Scientist: The target is a WYL domain-containing protein from a Vulcanimicrobiota bacterium, possibly just one domain of it.

Target sequence: MEYGHSRIVRAAWLIARFVRREAVRFELYRDRFGASPRAFRRDLALVQNAGVRVAVEDGVYRMAPLHLERGAS

The starting design, a 74-residue minibinder: SEEEELEAFRDYTDADLDALYNATDDPTVRAGVRAVKFLRRLAREDGVENNEDVREGLRGAARPVVRLARRLAQ

Here is the predicted structure of the unmutated complex.
């Protein structure tokens, strides 16, 4: 039941939010794209393969321990 | 301005990106280079280079790279 955005469009949206240090929950992604939890996991894997490390705590996804990446700016 | 630099960054070649990657040990900049090259390649393959989410993702990945390029130009 995945809605019709390309995987790259979804991954880019995720990357944009992560590098801005914005939190992502599955529900936000679902509301934006209408895509399944399986698609979310696959898109997160693509994001991480692109070099953007992601951590999750209590269903909230953020760029992983890179407070140094943006915290100094 | 940073936004003007990000716009100019759209014209960087893979060779330009490789040079910036090799000019730094900063993992944030290196991750940005990899993400830009990856997103550009796949967006081109899928024909979505002009999609606004793709462009915004590229800008986000490019910010630390552009900041390095600016520092090196000083």
């Amino acid at each position: 039941m995945e809605y019709g955005h390309s995987r790259i469009v979804r991954a880019a949206w995720l990357i944009a939010r992560f590098v801005r240090r914005e939190a992502v929950r599955f529900e936000l992604y679902r509301d934006r794209f209408g895509a399944s939890p399986r698609a979310f996991r696959r898109d997160l894997a693509l994001v991480q393969n692109a070099g953007v490390r992601v951590a999750v705590e209590d269903g909230v996804y953020r760029m992983a321990p890179l407070h140094l990446e943006r915290g100094a700016s | 301005s940073e936004e003007e630099e990000l716009e100019a960054f759209r014209d960087y070649t893979d060779a330009d990106l490789d040079a910036l990657y090799n000019a730094t040990d900063d993992p944030t900049v290196r991750a940005g280079v990899r993400a830009v090259k990856f997103l550009r390649r796949l967006a081109r393959e899928d024909g979505v280079e002009n999609n606004e989410d793709v462009r915004e993702g590229l800008r986000g990945a490019a910010r630390p790279v552009v900041r390095l390029a600016r520092r090196l130009a000083q």

How does it sit on the target?

Colleague: It has no reliable placement, so we can't assign it any contacts. Every structure and binding effect we discuss is computed, not measured. Each round is compared with the parent, the best design so far.

Scientist: The first round changes the binder from R to L at position 34, in helix 3, and A to Y at position 61, in helix 4.

Colleague: Predicted affinity is lower. The variant has no settled pose either, so contacts offer no explanation.

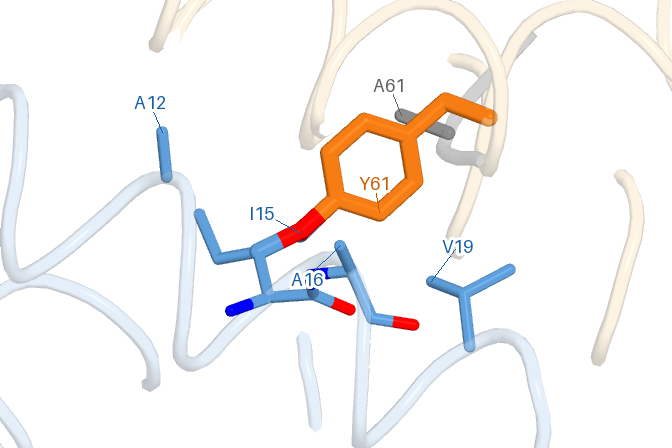
A to Y at binder position 61, near target A12, I15, A16 and V19, with the old side chain gray, the new one orange and target residues blue. These views use one predicted model apiece and draw its polar contacts as dashes; the discussion ignores those that don't recur across predictions.

Scientist: What about L to S at position 39, in helix 3, with R to K at position 67, in helix 4?

Colleague: Neither old residue has a known partner. The pair scores below the parent, and the binder's placement remains uncertain.

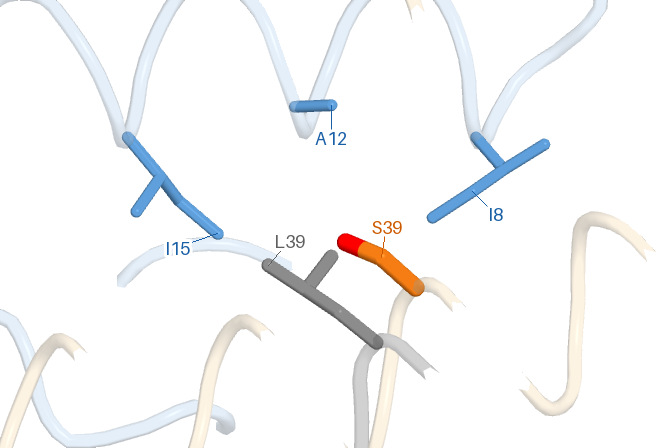
L to S at binder position 39, with target I8, A12 and I15.

Scientist: And T to N at position 28, in helix 3, with R to F at position 67?

Colleague: Again there are no contacts to start from. Predicted affinity is about the same, no dependable pose emerges, and the parent stays.

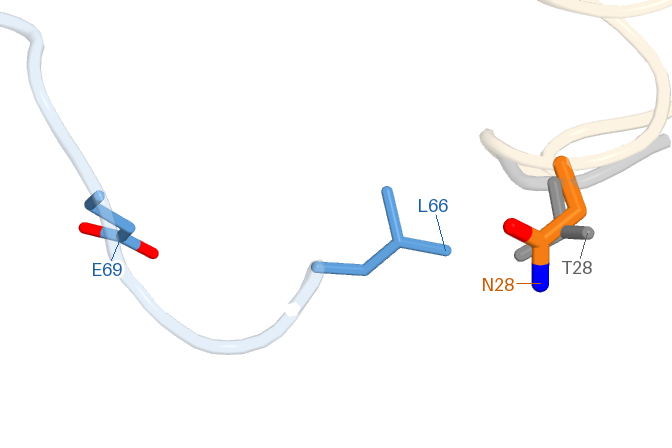
T to N at binder position 28, with target L66 and E69.

Scientist: Next is a single replacement in helix 3, A to K at position 31.

Colleague: A31 has no assignable partner. The modelled interaction gets weaker. A long, charged side chain may be unwelcome here, but without a trustworthy pose that is a guess.

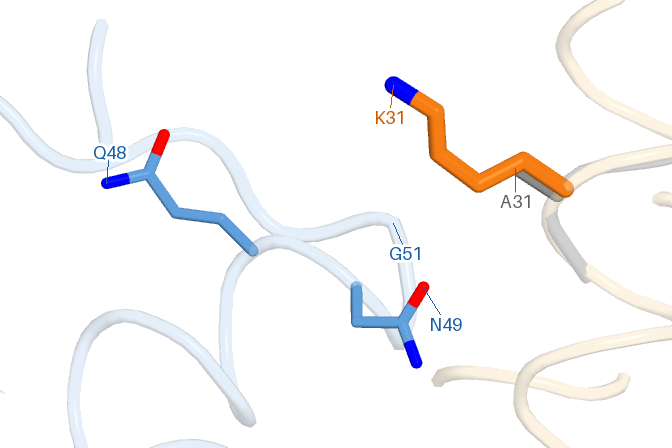
A to K at binder position 31, with the old binder laid onto the new pose beside target Q48, N49 and G51.

Scientist: Suppose R goes to K at both position 34 and position 63.

Colleague: Neither arginine has defined contacts. The variant scores level with the parent. Both replacements preserve the positive charge, and the binder still doesn't settle.

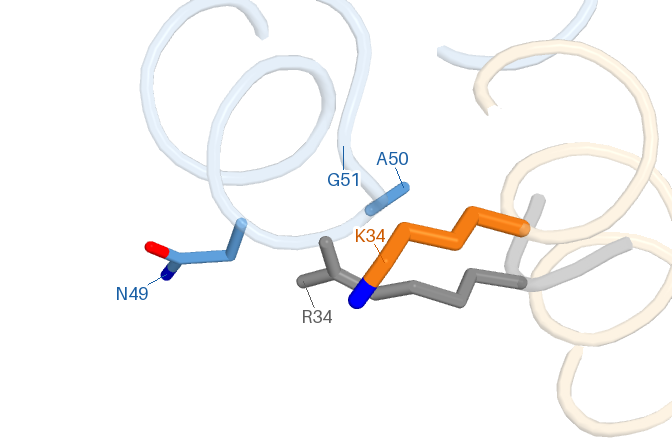
R to K at binder position 34, with target N49, A50 and G51.

Scientist: How about A to S at position 31, with A to G at position 62, in helix 4?

Colleague: Neither alanine has a known contact. Predicted affinity is much higher, and this becomes the parent. The binder now takes a definite pose, with S31 hydrogen bonding to the backbone of G51 in a target loop. G62 makes no consistent contact. The small hydroxyl plausibly helps locate helix 3, though G62 could contribute by altering helix 4.

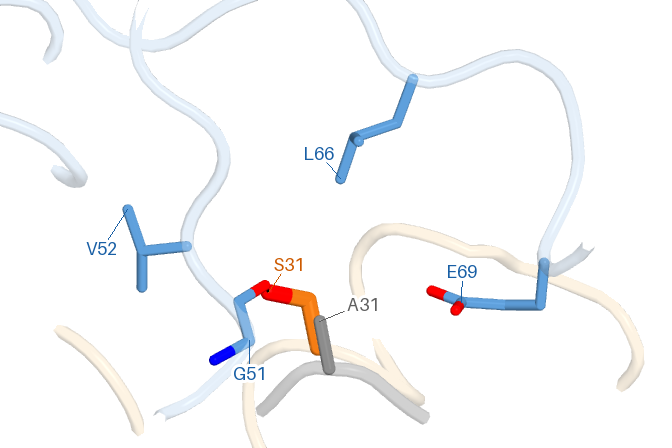
A to S at binder position 31, with target G51, V52, L66 and E69.

Scientist: Now L to H at position 42, in helix 3. What does the leucine touch?

Colleague: It rests against I8, on a target helix. The replacement is predicted to stabilize the complex greatly and is carried forward. H42 still meets target I8, while binder F38 gains contact with that residue and binder R34 with target G51. The flat, more polar ring may let helix 3 seat better, although the contacts don't fully explain so large a gain.

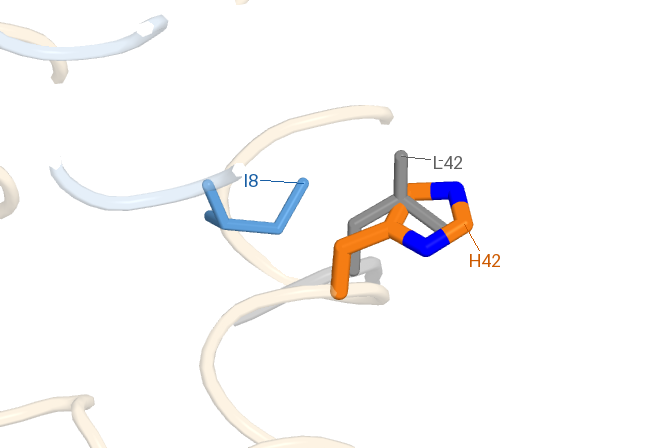
L to H at binder position 42, with target I8.

Scientist: In helix 4, take E to Y at position 56 and G to A at position 57.

Colleague: Binder E56 forms a salt bridge with target R20, and G57 only grazes target A12, I15 and A16. The modelled interaction gets stronger, so both replacements join the parent. Y56 lies against target A16 and R20, hydrogen bonding to R20 through both side chain and backbone. A57 packs against the three residues that glycine grazed. Binder D46 also picks up target I8, while binder V54 loses target V9. The ring and methyl probably cover nonpolar surface better, and alanine favors a helix, but their contributions can't be separated.

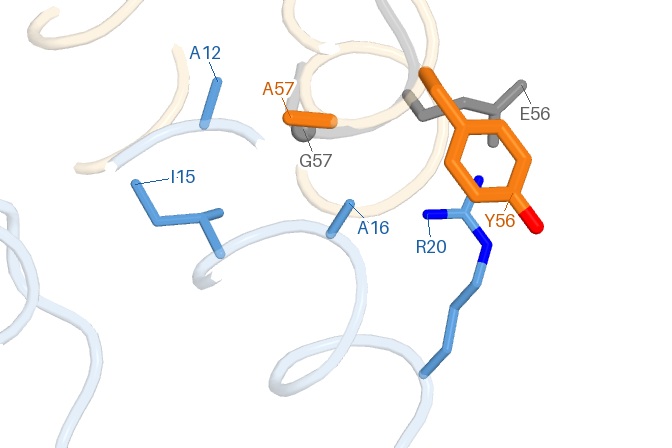
E to Y at binder position 56 and G to A at position 57, with target A12, I15, A16 and R20.

Scientist: What happens with S to A at position 31 and V to G at position 54, in helix 4?

Colleague: Binder S31 holds the hydrogen bond to target G51, and V54 sits against target A12. The variant scores far below the parent and has no reliable pose. Alanine removes the hydroxyl, while glycine removes a packing side chain and may loosen the helix. Either could be responsible.

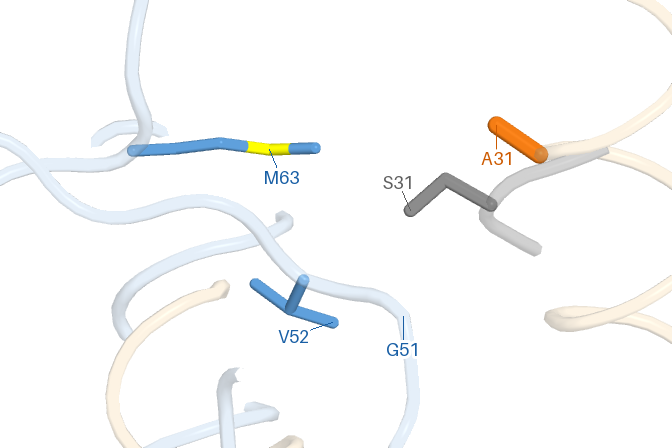
S to A at binder position 31, with the variant laid onto the earlier pose beside target G51, V52 and M63.

Scientist: Try N to I at position 51, in the binder loop between helices 3 and 4.

Colleague: That asparagine packs against target V9. Predicted affinity is much lower. Isoleucine hardly reaches V9, despite being more hydrophobic. Asparagine readily adopts turn conformations that are difficult for a beta-branched residue, so the loop's shape may be what suffers.

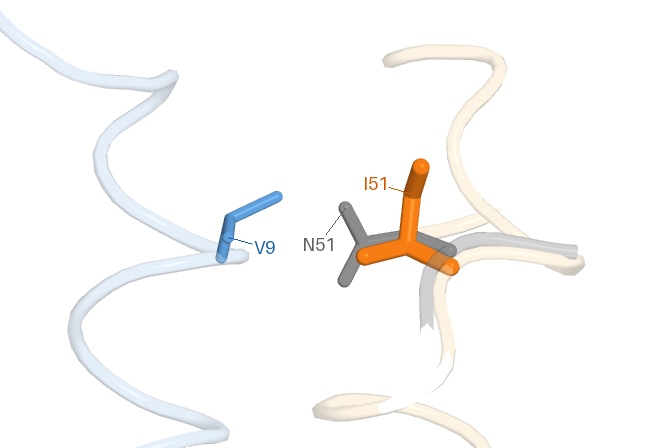
N to I at binder position 51, with target V9.

Scientist: Then D to Y at position 46, in helix 3, with A to P at position 61?

Colleague: Binder D46 contacts target I8, and A61 just brushes target V19. The pair is predicted to destabilize the complex severely. Y46 keeps I8 and P61 packs against V19, while binder T28 gains a hydrogen bond to target R21 and binder V54 regains target V9. But two backbone hydrogen bonds disappear, from binder A35 to target A50 and binder Y56 to target R20. Proline may distort helix 4, though the tyrosine could also shift the fit.

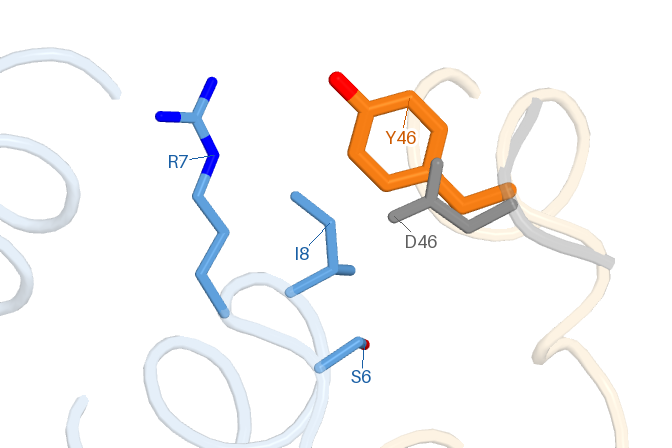
D to Y at binder position 46, with target S6, R7 and I8.

Scientist: What about R to Y at position 34, on its own?

Colleague: Binder R34 hydrogen bonds to the backbone of target N49 and leans on target G51. Predicted affinity is essentially unchanged, so the arginine stays. Y34 lies against target A50 and G51, and binder F38 gains target N49. Extra packing may offset the missing hydrogen bond, and a positive charge seems unnecessary here.

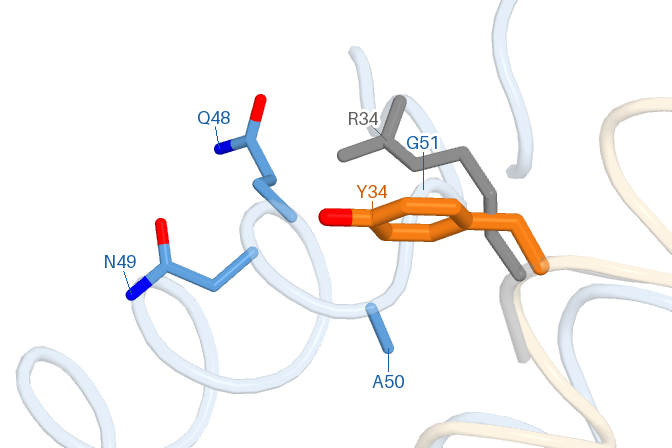
R to Y at binder position 34, with target Q48, N49, A50 and G51.

Scientist: Next, V to A at position 54 and Y to N at position 56.

Colleague: Binder V54 covers target A12, and Y56 engages target A16 and R20. The modelled interaction gets weaker. Neither new residue keeps a steady hold on the target. The shorter side chains probably fall short of its helix, though we can't divide the loss between them.

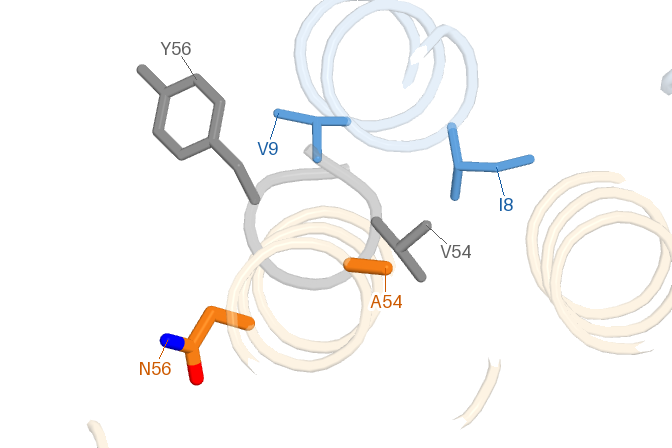
V to A at binder position 54 and Y to N at position 56, with the old binder laid onto the new pose beside target I8 and V9.

Scientist: Back in the binder loop, V to T at position 48 and N to S at position 51?

Colleague: Both old residues pack against target V9. The variant scores about even with the parent and isn't kept. T48 preserves the contact, S51 barely makes it, and binder D46 gains a hydrogen bond to target S6. Threonine resembles valine in shape, and serine suits turns. Since serine and isoleucine both lose most of the V9 contact, loop geometry looks the likelier problem with isoleucine.

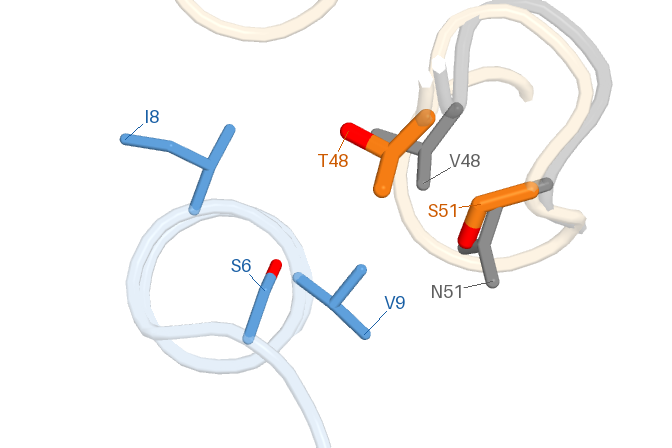
V to T at binder position 48 and N to S at position 51, with target S6, I8 and V9.

Scientist: How about S to L at position 31 and Y to W at position 56?

Colleague: Binder S31 bonds to target G51, while Y56 packs against target A16 and R20 and bonds to the latter. The modelled interaction holds roughly steady, leaving the parent in place. L31 nestles against target G51, V52, M63 and L66. W56 spans target W13, A16, R17 and R20, keeping the backbone hydrogen bond. Binder F38 gains target N49 and binder V54 gains target V9, but binder R34 loses target G51 and the A35 bond to target A50 goes. Broader packing may compensate for lost hydrogen bonds, so the serine isn't indispensable in this combination.

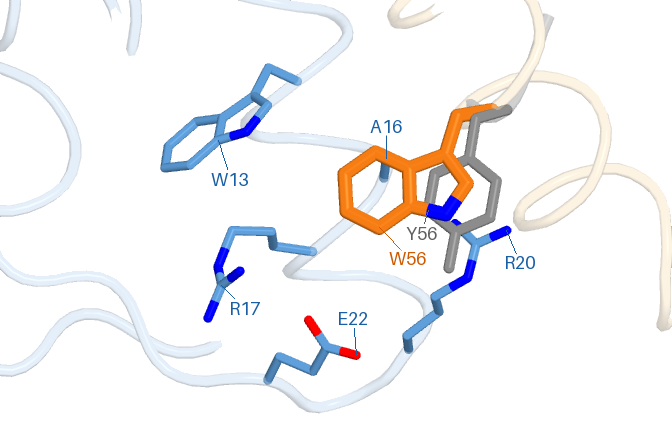
Y to W at binder position 56, with target W13, A16, R17 and R20.

Scientist: And F to L at position 38, in helix 3, with A to K at position 61?

Colleague: Binder F38 packs against target I8 and A50, while A61 skims target V19. Predicted affinity is far lower, and the pose becomes uncertain. Leucine may fill the ring's space poorly, or lysine may put a charge beside nonpolar V19.

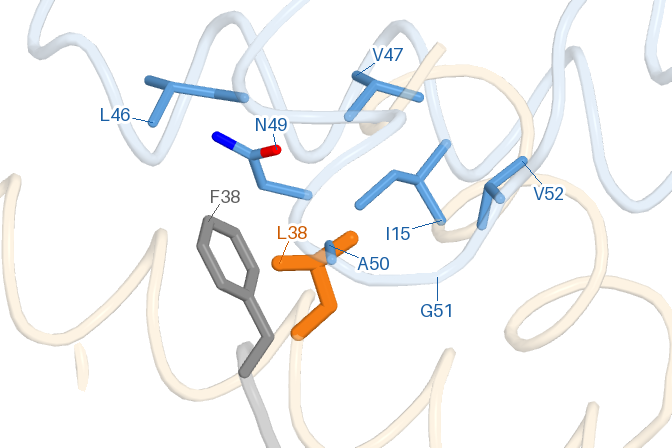
F to L at binder position 38, with the variant laid onto the earlier pose beside target I15, L46, N49 and A50.

Scientist: What does L to W at position 39 do?

Colleague: Binder L39 fits against target A12 and I15. Tryptophan is predicted to destabilize the complex sharply, leaving no dependable pose. This replacement comes alone, and the likely reason is that its double ring is too large for the space.

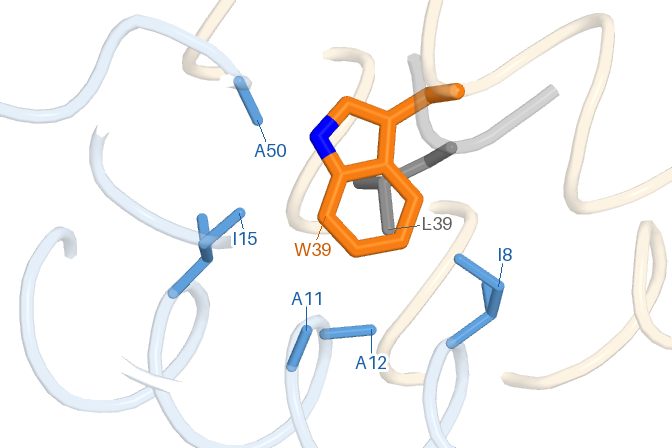
L to W at binder position 39, with target I8, A11, A12, I15 and A50.

Scientist: Take R to K at position 34 together with F to L at position 38.

Colleague: Binder R34 engages target N49 and G51, and F38 bridges target I8 and A50. This scores far below the parent. K34 only grazes target A50 and G51, without the hydrogen bond. L38 contacts target L46, N49 and A50 but misses I8, while binder V54 gains target V9. Both variants with L38 fare badly, which suggests the ring matters, though neither isolates it.

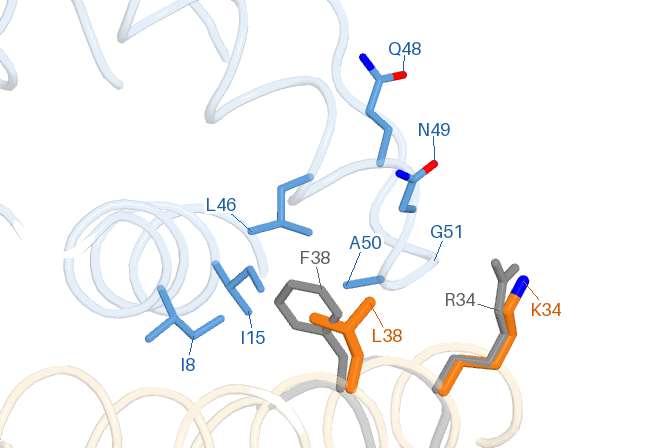
R to K at binder position 34 and F to L at position 38, with target I8, L46, N49, A50 and G51.

Scientist: And A to L at position 35, in helix 3, with L to F at position 39?

Colleague: Binder A35 makes a backbone-to-backbone hydrogen bond with target A50, and L39 sits against target A12 and I15. The modelled interaction gets much weaker. L35 contacts target A50 and V52, F39 reaches target I8, A11, A12 and I15, and binder V54 gains target V9. Yet the backbone bond is gone, binder P27 loses target L66, and binder S31 and R34 both lose target G51. The added bulk probably pries helix 3 away from the target loop.

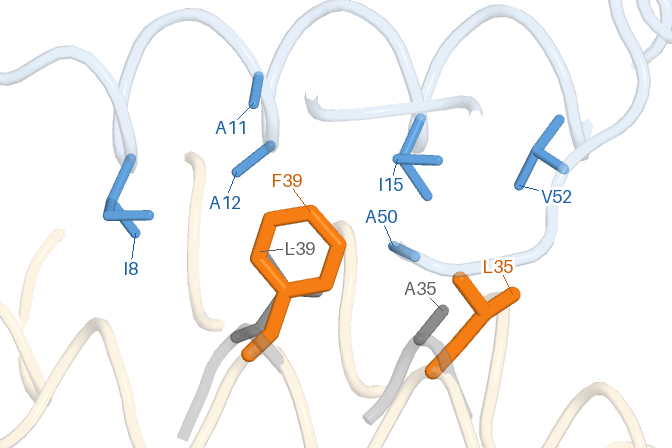
A to L at binder position 35 and L to F at position 39, with target I8, A11, A12, I15, A50 and V52.

Scientist: Which design comes out best overall?

Colleague: The parent carrying S31, H42, Y56, A57 and G62. Its predicted affinity is far higher than the starting design's, and its modelled interface is well defined.

Final sequence: SEEEELEAFRDYTDADLDALYNATDDPTVRSGVRAVKFLRRHAREDGVENNEDVRYALRGAGRPVVRLARRLAQ

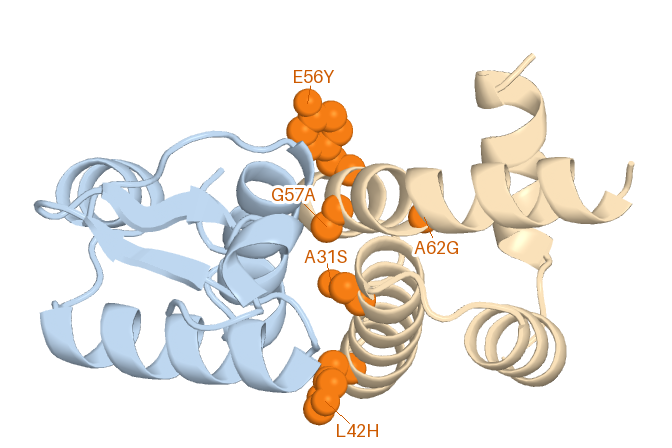
The whole final complex, with the target pale blue, the binder pale orange and side chains that differ from the start as orange spheres.

Scientist: So what does this target want from a binder?

Colleague: The predictions favor close packing along the target helix from I8 to R20, plus hydrogen bonds to the target backbone from N49 to G51.

On binder helix 3, they favor a small A35 that permits close approach, an aromatic F38, a medium-sized hydrophobic L39, and histidine over leucine at position 42, beside target I8. S31 and R34 supply hydrogen bonds, though side chains that pack instead can do about as well.

In the binder loop, V48 and a turn-friendly residue at position 51 meet target V9. On helix 4, the predictions favor V54 and A57 against target A12, and an aromatic at position 56 along target A16 and R20. Binder D53 forms a salt bridge with target R32, and binder P27 touches target L66, but neither is tested by replacement.

Avoid tryptophan at binder position 39 and isoleucine at 51. On the weaker evidence of paired replacements, also avoid enlarging 35 and 39 together, shrinking 38, 54 or 56, and putting proline or lysine at 61. Extra contacts tend not to improve predicted binding when they cost the hydrogen bonds to the target's backbone.